The target was a C-type lectin domain-containing protein from Boreoeutheria.

Target sequence: MTGCRRKGNAIAFFKTFNSWTDSQKCCLRMKSQLLMIQDKAELDFIQNSIQDGIYFWIGLNITYPQKTWTWLDGTPLNPQLCEVKSKDEDNACAVITKKGVFSETCQTHSYHICQKMISSDDDL

Starting nanobody, numbered sequentially along the chain: QVQLVESGGGLVQAGGTLKLSCAASGSTFSYLNEAWYRQAPGKQRELVASIPNGDTKIYADSVKGRFTISKDNAENTLYLRMNSLKPEDTAVYYCKALVDLSDGPASYWGQGTQVTVSS

Predicted starting complex, target first:
């Protein structure tokens, strides 16, 4: 059975150019977090919203000692969702582009996407 | 495959000017983002200036008004003009490019060029 969403996430694209850590701080100041992608529909939506040639930090990085791609909430990346294309073993943070999710050094500056849980409460 | 080669570093007195170049070579490719970073001994590599896709020039606060990033698309060369140099600008300067390859974007770094600013 397809379920209706009970809660949605507000997603905002920011062209403030920062490291991964500083981008996370920017999201936190807005009571949000770097984007965590939960399913294929959200992945497709984000990628369709991105212009070719632009990339954004997301809330996915390598955790140690396992060297596993892990979302900010501690959930490991589901390989059925996507693969992080890694060009260098020292690249420990993830960007999203129209062409996929790629690894990058966490000190590189990039745009970022924040995500905030939207309450499902209607006007009471 | 993309290769990046920096040049134009050297020793200069405080208040002086240098122009760094980063020549890119390889097959036909599209640039997604180009930047200069620097690393002083014992410090982390830090952004100096960038031209992200969309043509906005971005500078670190420490270099605003003194440094100018520019790109010559015909020669595939990224430039950094550094005016009013200070001893704290002493570092190895690296260019970085994110390029759009057929199998996805890839990042490339140059080998670096030393800039030394004497007081």
């Amino acid at each position: 059975m397809t379920g209706c969403r009970r809660k949605g996430n507000a997603i905002a694209f920011f062209k403030t150019f920062n490291s991964w850590t500083d981008s996370q701080k920017c999201c936190l100041r807005m009571k949000s977090q770097l984007l965590m992608i939960q399913d294929k529909a959200e992945l497709d939506f984000i990628q369709n919203s991105i212009q070719d040639g632009i990339y954004f930090w997301i809330g996915l990085n390598i955790t140690y000692p396992q060297k596993t791609w892990t979302w900010l909430d501690g959930t490991p990346l589901n390989p059925q969702l996507c693969e992080v294309k890694s060009k260098d073993e020292d690249n420990a943070c993830a960007v999203i582009t129209k062409k996929g999710v790629f690894s990058e050094t966490c000190q590189t500056h990039s745009y970022h996407i924040c995500q905030k849980m939207i309450s499902s409460d209607d006007d009471l | 495959q993309v290769q990046l080669v920096e040049s134009g570093g050297g020793l200069v007195q405080a208040g002086g000017t240098l122009k760094l170049s980063c020549a890119a070579s390889g097959s036909t490719f599209s640039y997604l983002n180009e930047a200069w970073y620097r690393q002083a001994p014992g410090k982390q590599r830090e952004l100096v200036a960038s031209i992200p896709n969309g043509d906005t020039k971005i500078y670190a606060d420490s270099v605003k008004g003194r440094f100018t990033i520019s790109k010559d698309n015909a020669e595939n060369t990224l430039y950094l003009r550094m005016n009013s140099l200070k001893p704290e600008d002493t570092a190895v300067y690296y260019c970085k490019a994110l390029v759009d390859l057929s199998d996805g974007p890839a990042s490339y770094w140059g080998q670096g060029t030393q800039v030394t600013v004497s007081s």

Every structure and binding effect described here was predicted by computation, not measured.

The first design was S50->T + P105->L, and its predicted binding trailed far behind that of the baseline, the starting nanobody. The binder's S50 in CDR2 had rested against target F17, and its P105 in CDR3 against target F102. The variant could not be docked reliably, and either swap might have been responsible.

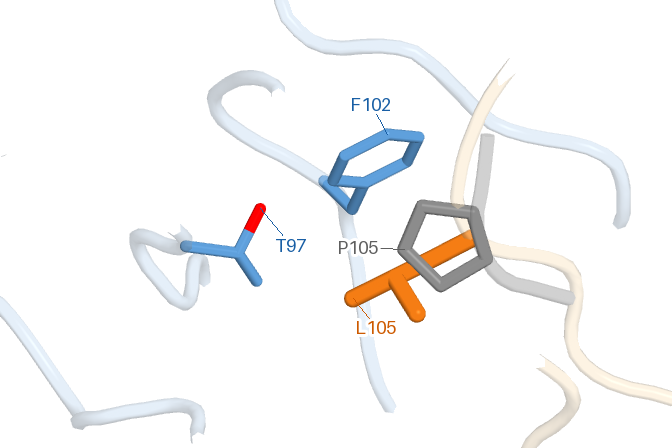
P105->L beside target T97 and F102, with the old side chain gray, the new one orange and target residues blue. In every panel, a dashed line is a polar contact in that particular model; the discussion ignores those that don't recur across predictions.

Next came N53->L in CDR2, which left the modelled hold neither tighter nor looser. The asparagine had lain against target G53 and hydrogen-bonded to its backbone. Leucine only grazed target D52 and G53, and the binder's P52 lost touch with target F17. Those contacts were apparently dispensable, and the baseline stayed.

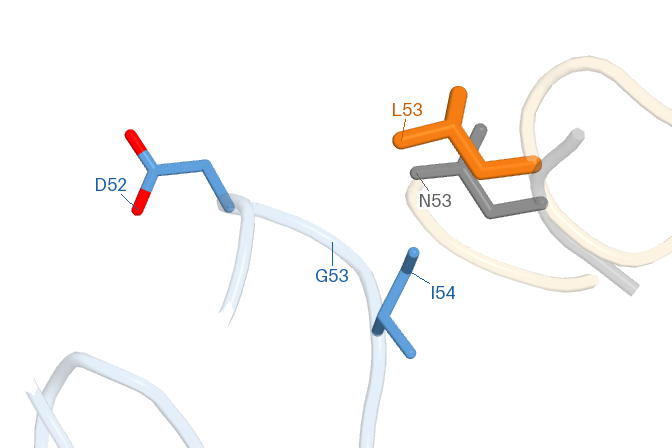
N53->L near target D52, G53 and I54.

By the model's reckoning, D100->Q + G104->Y in CDR3 made a weaker binder than the baseline. D100 had formed a salt bridge with target K99, while G104 had just brushed target F102. The swaps removed a charge and added a bulky ring, and no trustworthy binding mode emerged to separate their effects.

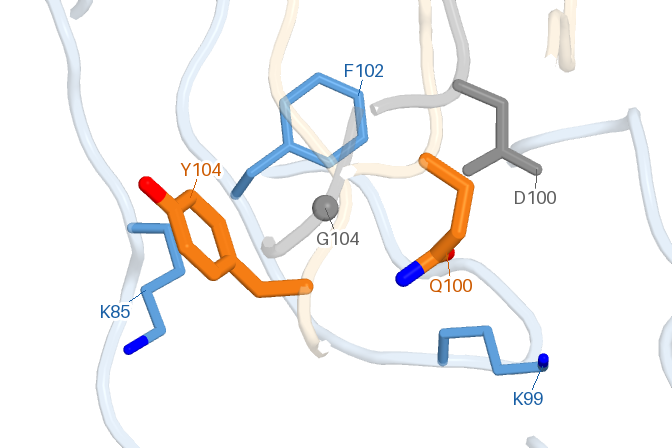
D100->Q + G104->Y with target K85, K99 and F102.

Predicted binding by G104->L + P105->N + S107->K fell far short of the baseline's. The binder's G104 and P105 had faced target F102, and its S107 had hydrogen-bonded to target E104. Replacing glycine and proline together may have reshaped CDR3, but the variant's placement was too uncertain to tell.

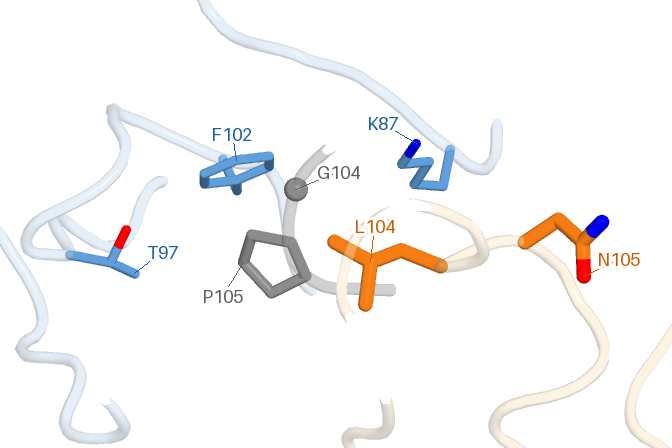
G104->L + P105->N, laid onto the earlier design's pose, with target K87, T97 and F102.

With K96->R + L101->I + D103->Y, also in CDR3, the computed hold became much looser. K96 had formed a salt bridge with target E104 and leaned on target T108. D103 had paired with target K87, and L101 had no consistent partner. The swaps thus disturbed charge pairs of both polarities, and no dependable complex resulted.

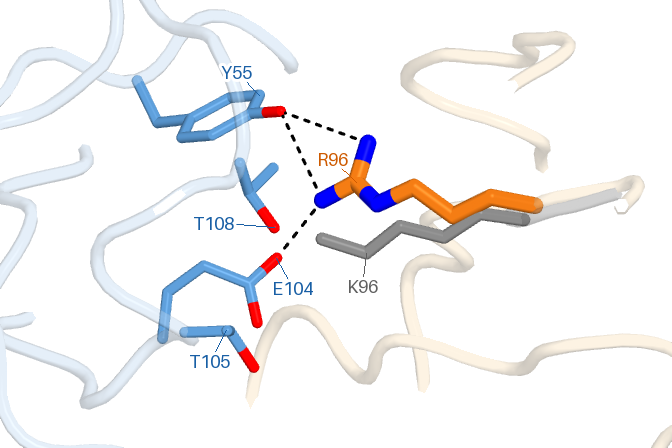
K96->R among target Y55, E104, T105 and T108.

The model judged S50->K + P52->L a far weaker binder than the baseline. Both CDR2 residues had sat against target F17, with P52 also reaching target Y111. The larger side chains, one of them charged, may have crowded this aromatic patch, though the model found no convincing fit to inspect.

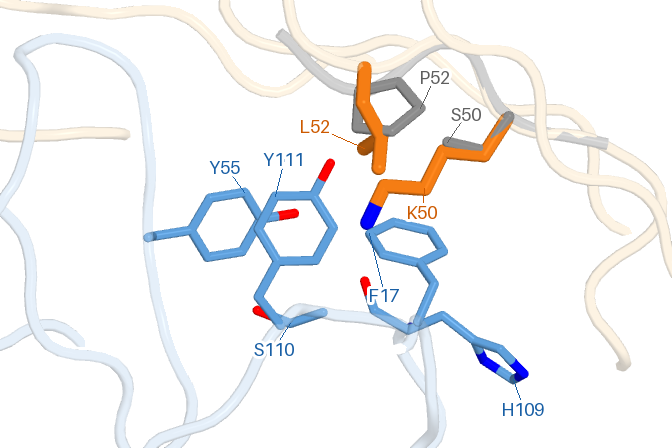
S50->K + P52->L, laid onto the earlier design's pose, with target F17, Y55, H109, S110 and Y111.

For L98->I in CDR3, predicted binding surpassed that of the baseline. Both side chains lay against target Y55, while the binder's P52 lost contact with target Y111. The contacts did not explain the gain, although isoleucine, branching closer to the backbone, may have suited the ring or steadied the loop. This design became the baseline.

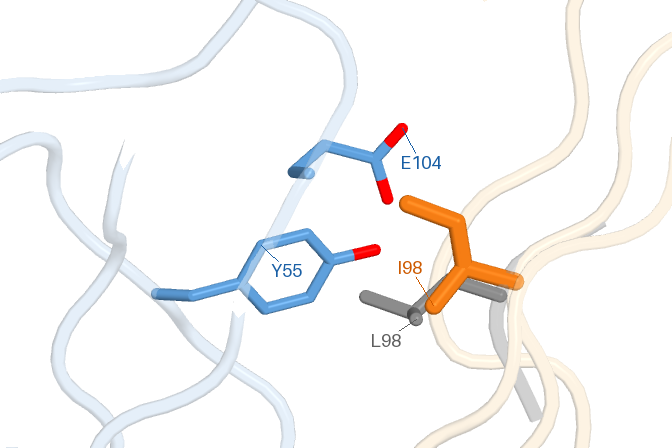
L98->I beside target Y55 and E104.

Then came K96->R on its own, and the modelled grip was far looser. The lysine had made its salt bridge with target E104 and both touched and hydrogen-bonded to target T108. Arginine kept the positive charge, yet the binder could no longer be placed with confidence. The site probably needed lysine's compact tip, and this swap might also have sufficed to sink the earlier design containing it.

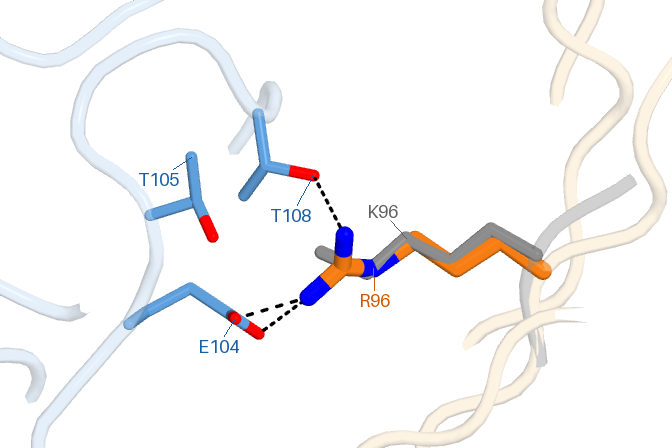
K96->R with target E104, T105 and T108.

By the model's reckoning, P52->N + I58->V + D100->N was a stronger binder than the baseline. The binder's N52 kept contact with target F17, and its V58 met both F17 and target H109. N100 gave up the salt bridge to target K99 and only skimmed target D52 and G53.

The framework changed partners too. The binder's Y37 traded a hydrogen bond to the backbone of target H109 for one to target T105. Its L47 left H109 to settle against target Q107, adding a backbone hydrogen bond. No single swap could take the credit, and all three entered the baseline.

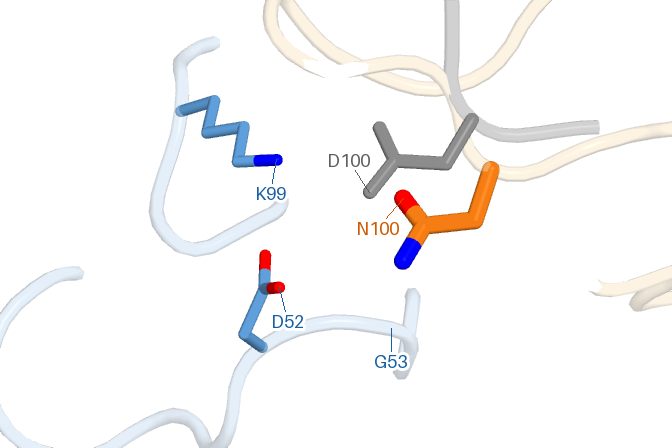
D100->N near target D52, G53 and K99.

With T56->N in CDR2, predicted binding lagged behind the baseline's. Threonine had scarcely reached target F17, whereas asparagine pressed against it. Closer contact brought no benefit, perhaps because shielding a polar amide from water cost more than it returned.

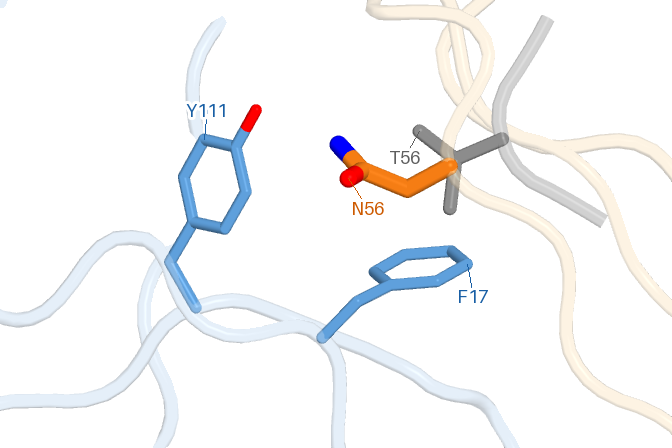
T56->N beside target F17 and Y111.

The pair N52->L + G104->S loosened the computed hold. Leucine kept target F17 and added target Y111, while position 104 went from brushing target K99 and F102 to brushing target K85. The whole binder shifted: its N33 gained a hydrogen bond to target Y55 and its Y37 met target T108, but the framework's bonds to target T105 and Q107 disappeared. That exchange may have outweighed the extra hydrophobic contact.

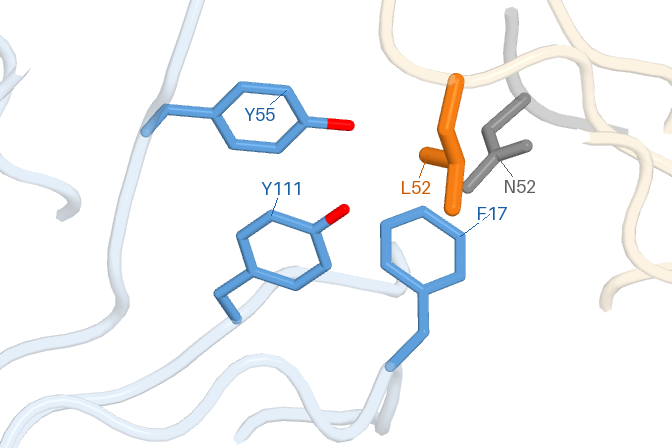
N52->L with target F17, Y55 and Y111.

The model rated G104->D alone a far weaker binder than the baseline. Glycine had lightly touched target K99 and F102, and despite that nearby lysine, aspartate yielded no reliable complex. Every design replacing this glycine had fared worse, suggesting that CDR3 needed its flexibility or its small size.

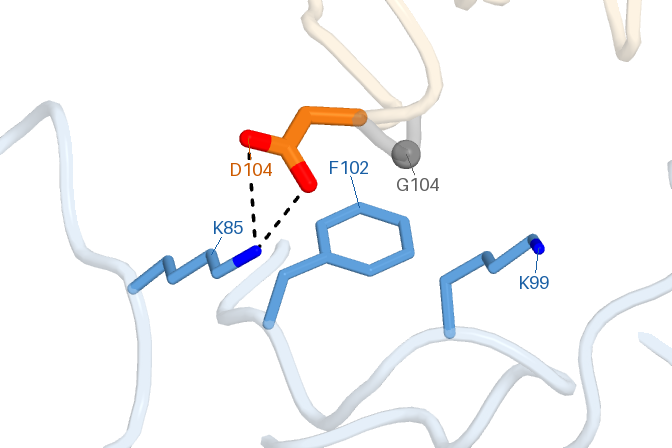
G104->D near target K85, K99 and F102.

Predicted binding by L101->D resembled that of the baseline. This CDR3 position went from grazing target K99 to making a backbone hydrogen bond with it, but no salt bridge appeared. The side chain seemed to matter little, and the swap was not kept.

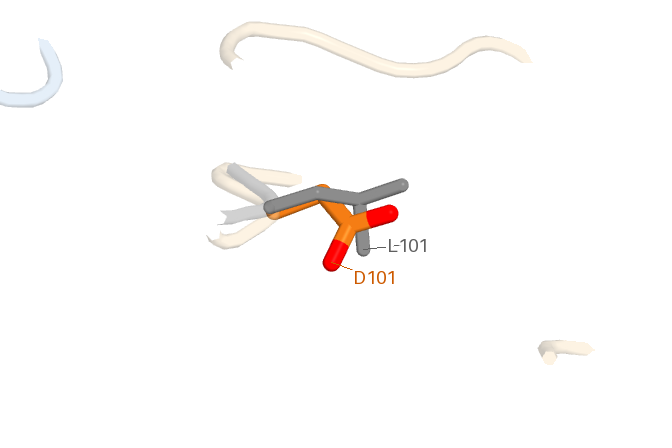
L101->D, with no target residue close enough to be drawn.

After V58->Q + I98->K + N100->K, the modelled hold was much looser. The binder's V58 had lain against target F17 and H109, its I98 against target Y55 and E104, and its N100 at the edge of target D52 and G53. Putting polar or charged groups against aromatic rings plausibly hurt, but the variant had no credible placement to confirm it.

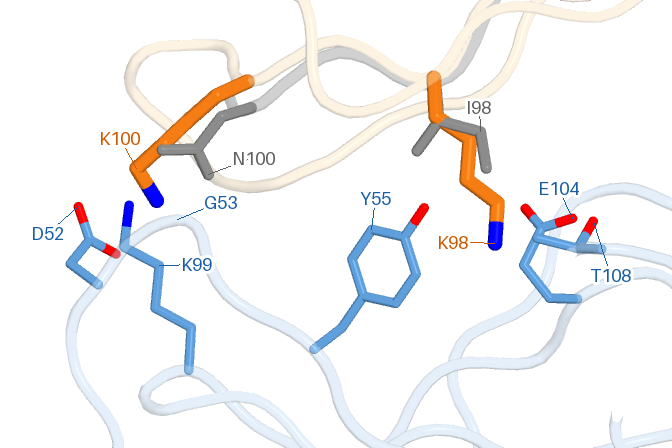
I98->K + N100->K, laid onto the earlier design's pose, with target D52, G53, Y55, K99, E104 and T108.

By the model's reckoning, S30->R + S102->P bound more strongly than the baseline. Position 30 in CDR1 had no lasting target contact before or after, and position 102 in CDR3 kept its backbone hydrogen bond to target K99. The contacts left the gain unexplained. Proline might have stiffened the loop, but neither swap was tested alone, and both were kept.

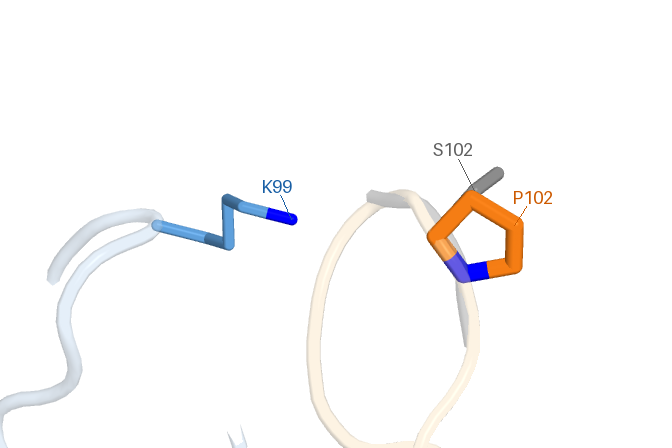
S102->P beside target K99.

That design was the best overall, carrying S30->R + P52->N + I58->V + L98->I + D100->N + S102->P. It was predicted to bind far better than the start, with moderate confidence in its interface.

Final nanobody: QVQLVESGGGLVQAGGTLKLSCAASGSTFRYLNEAWYRQAPGKQRELVASINNGDTKVYADSVKGRFTISKDNAENTLYLRMNSLKPEDTAVYYCKAIVNLPDGPASYWGQGTQVTVSS

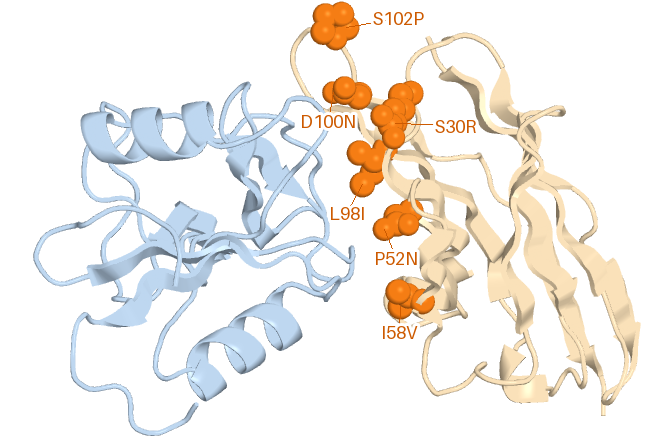
The whole final complex, with the target pale blue, the binder pale orange and side chains that differ from the start as orange spheres.

So what did this target want? The predictions favored lysine at binder position 96, pairing with target E104 and hydrogen-bonding to target T105 and T108, with the binder's S107 also bonding to E104. They favored hydrophobic cover for the target's rings: the binder's I98 and L32 on Y55, its P105 on F102 and T97, and its V58 on F17 and H109, with the binder's N52 also against F17. The best model also used the binder's Y37 to bond to target T105, and backbone hydrogen bonds linking binder R45 and L47 to target Q107, and binder P102 to target K99.

The predictions argued against arginine at binder position 96, asparagine at 56 and replacing the glycine at 104. Less certainly, since those swaps came in groups, they disfavored leucine at 52, lysine at 98, glutamine at 58 and changes to S50 or P105. Binder positions 53 and 101 tolerated the swaps tried, and a salt bridge to target K99 appeared optional.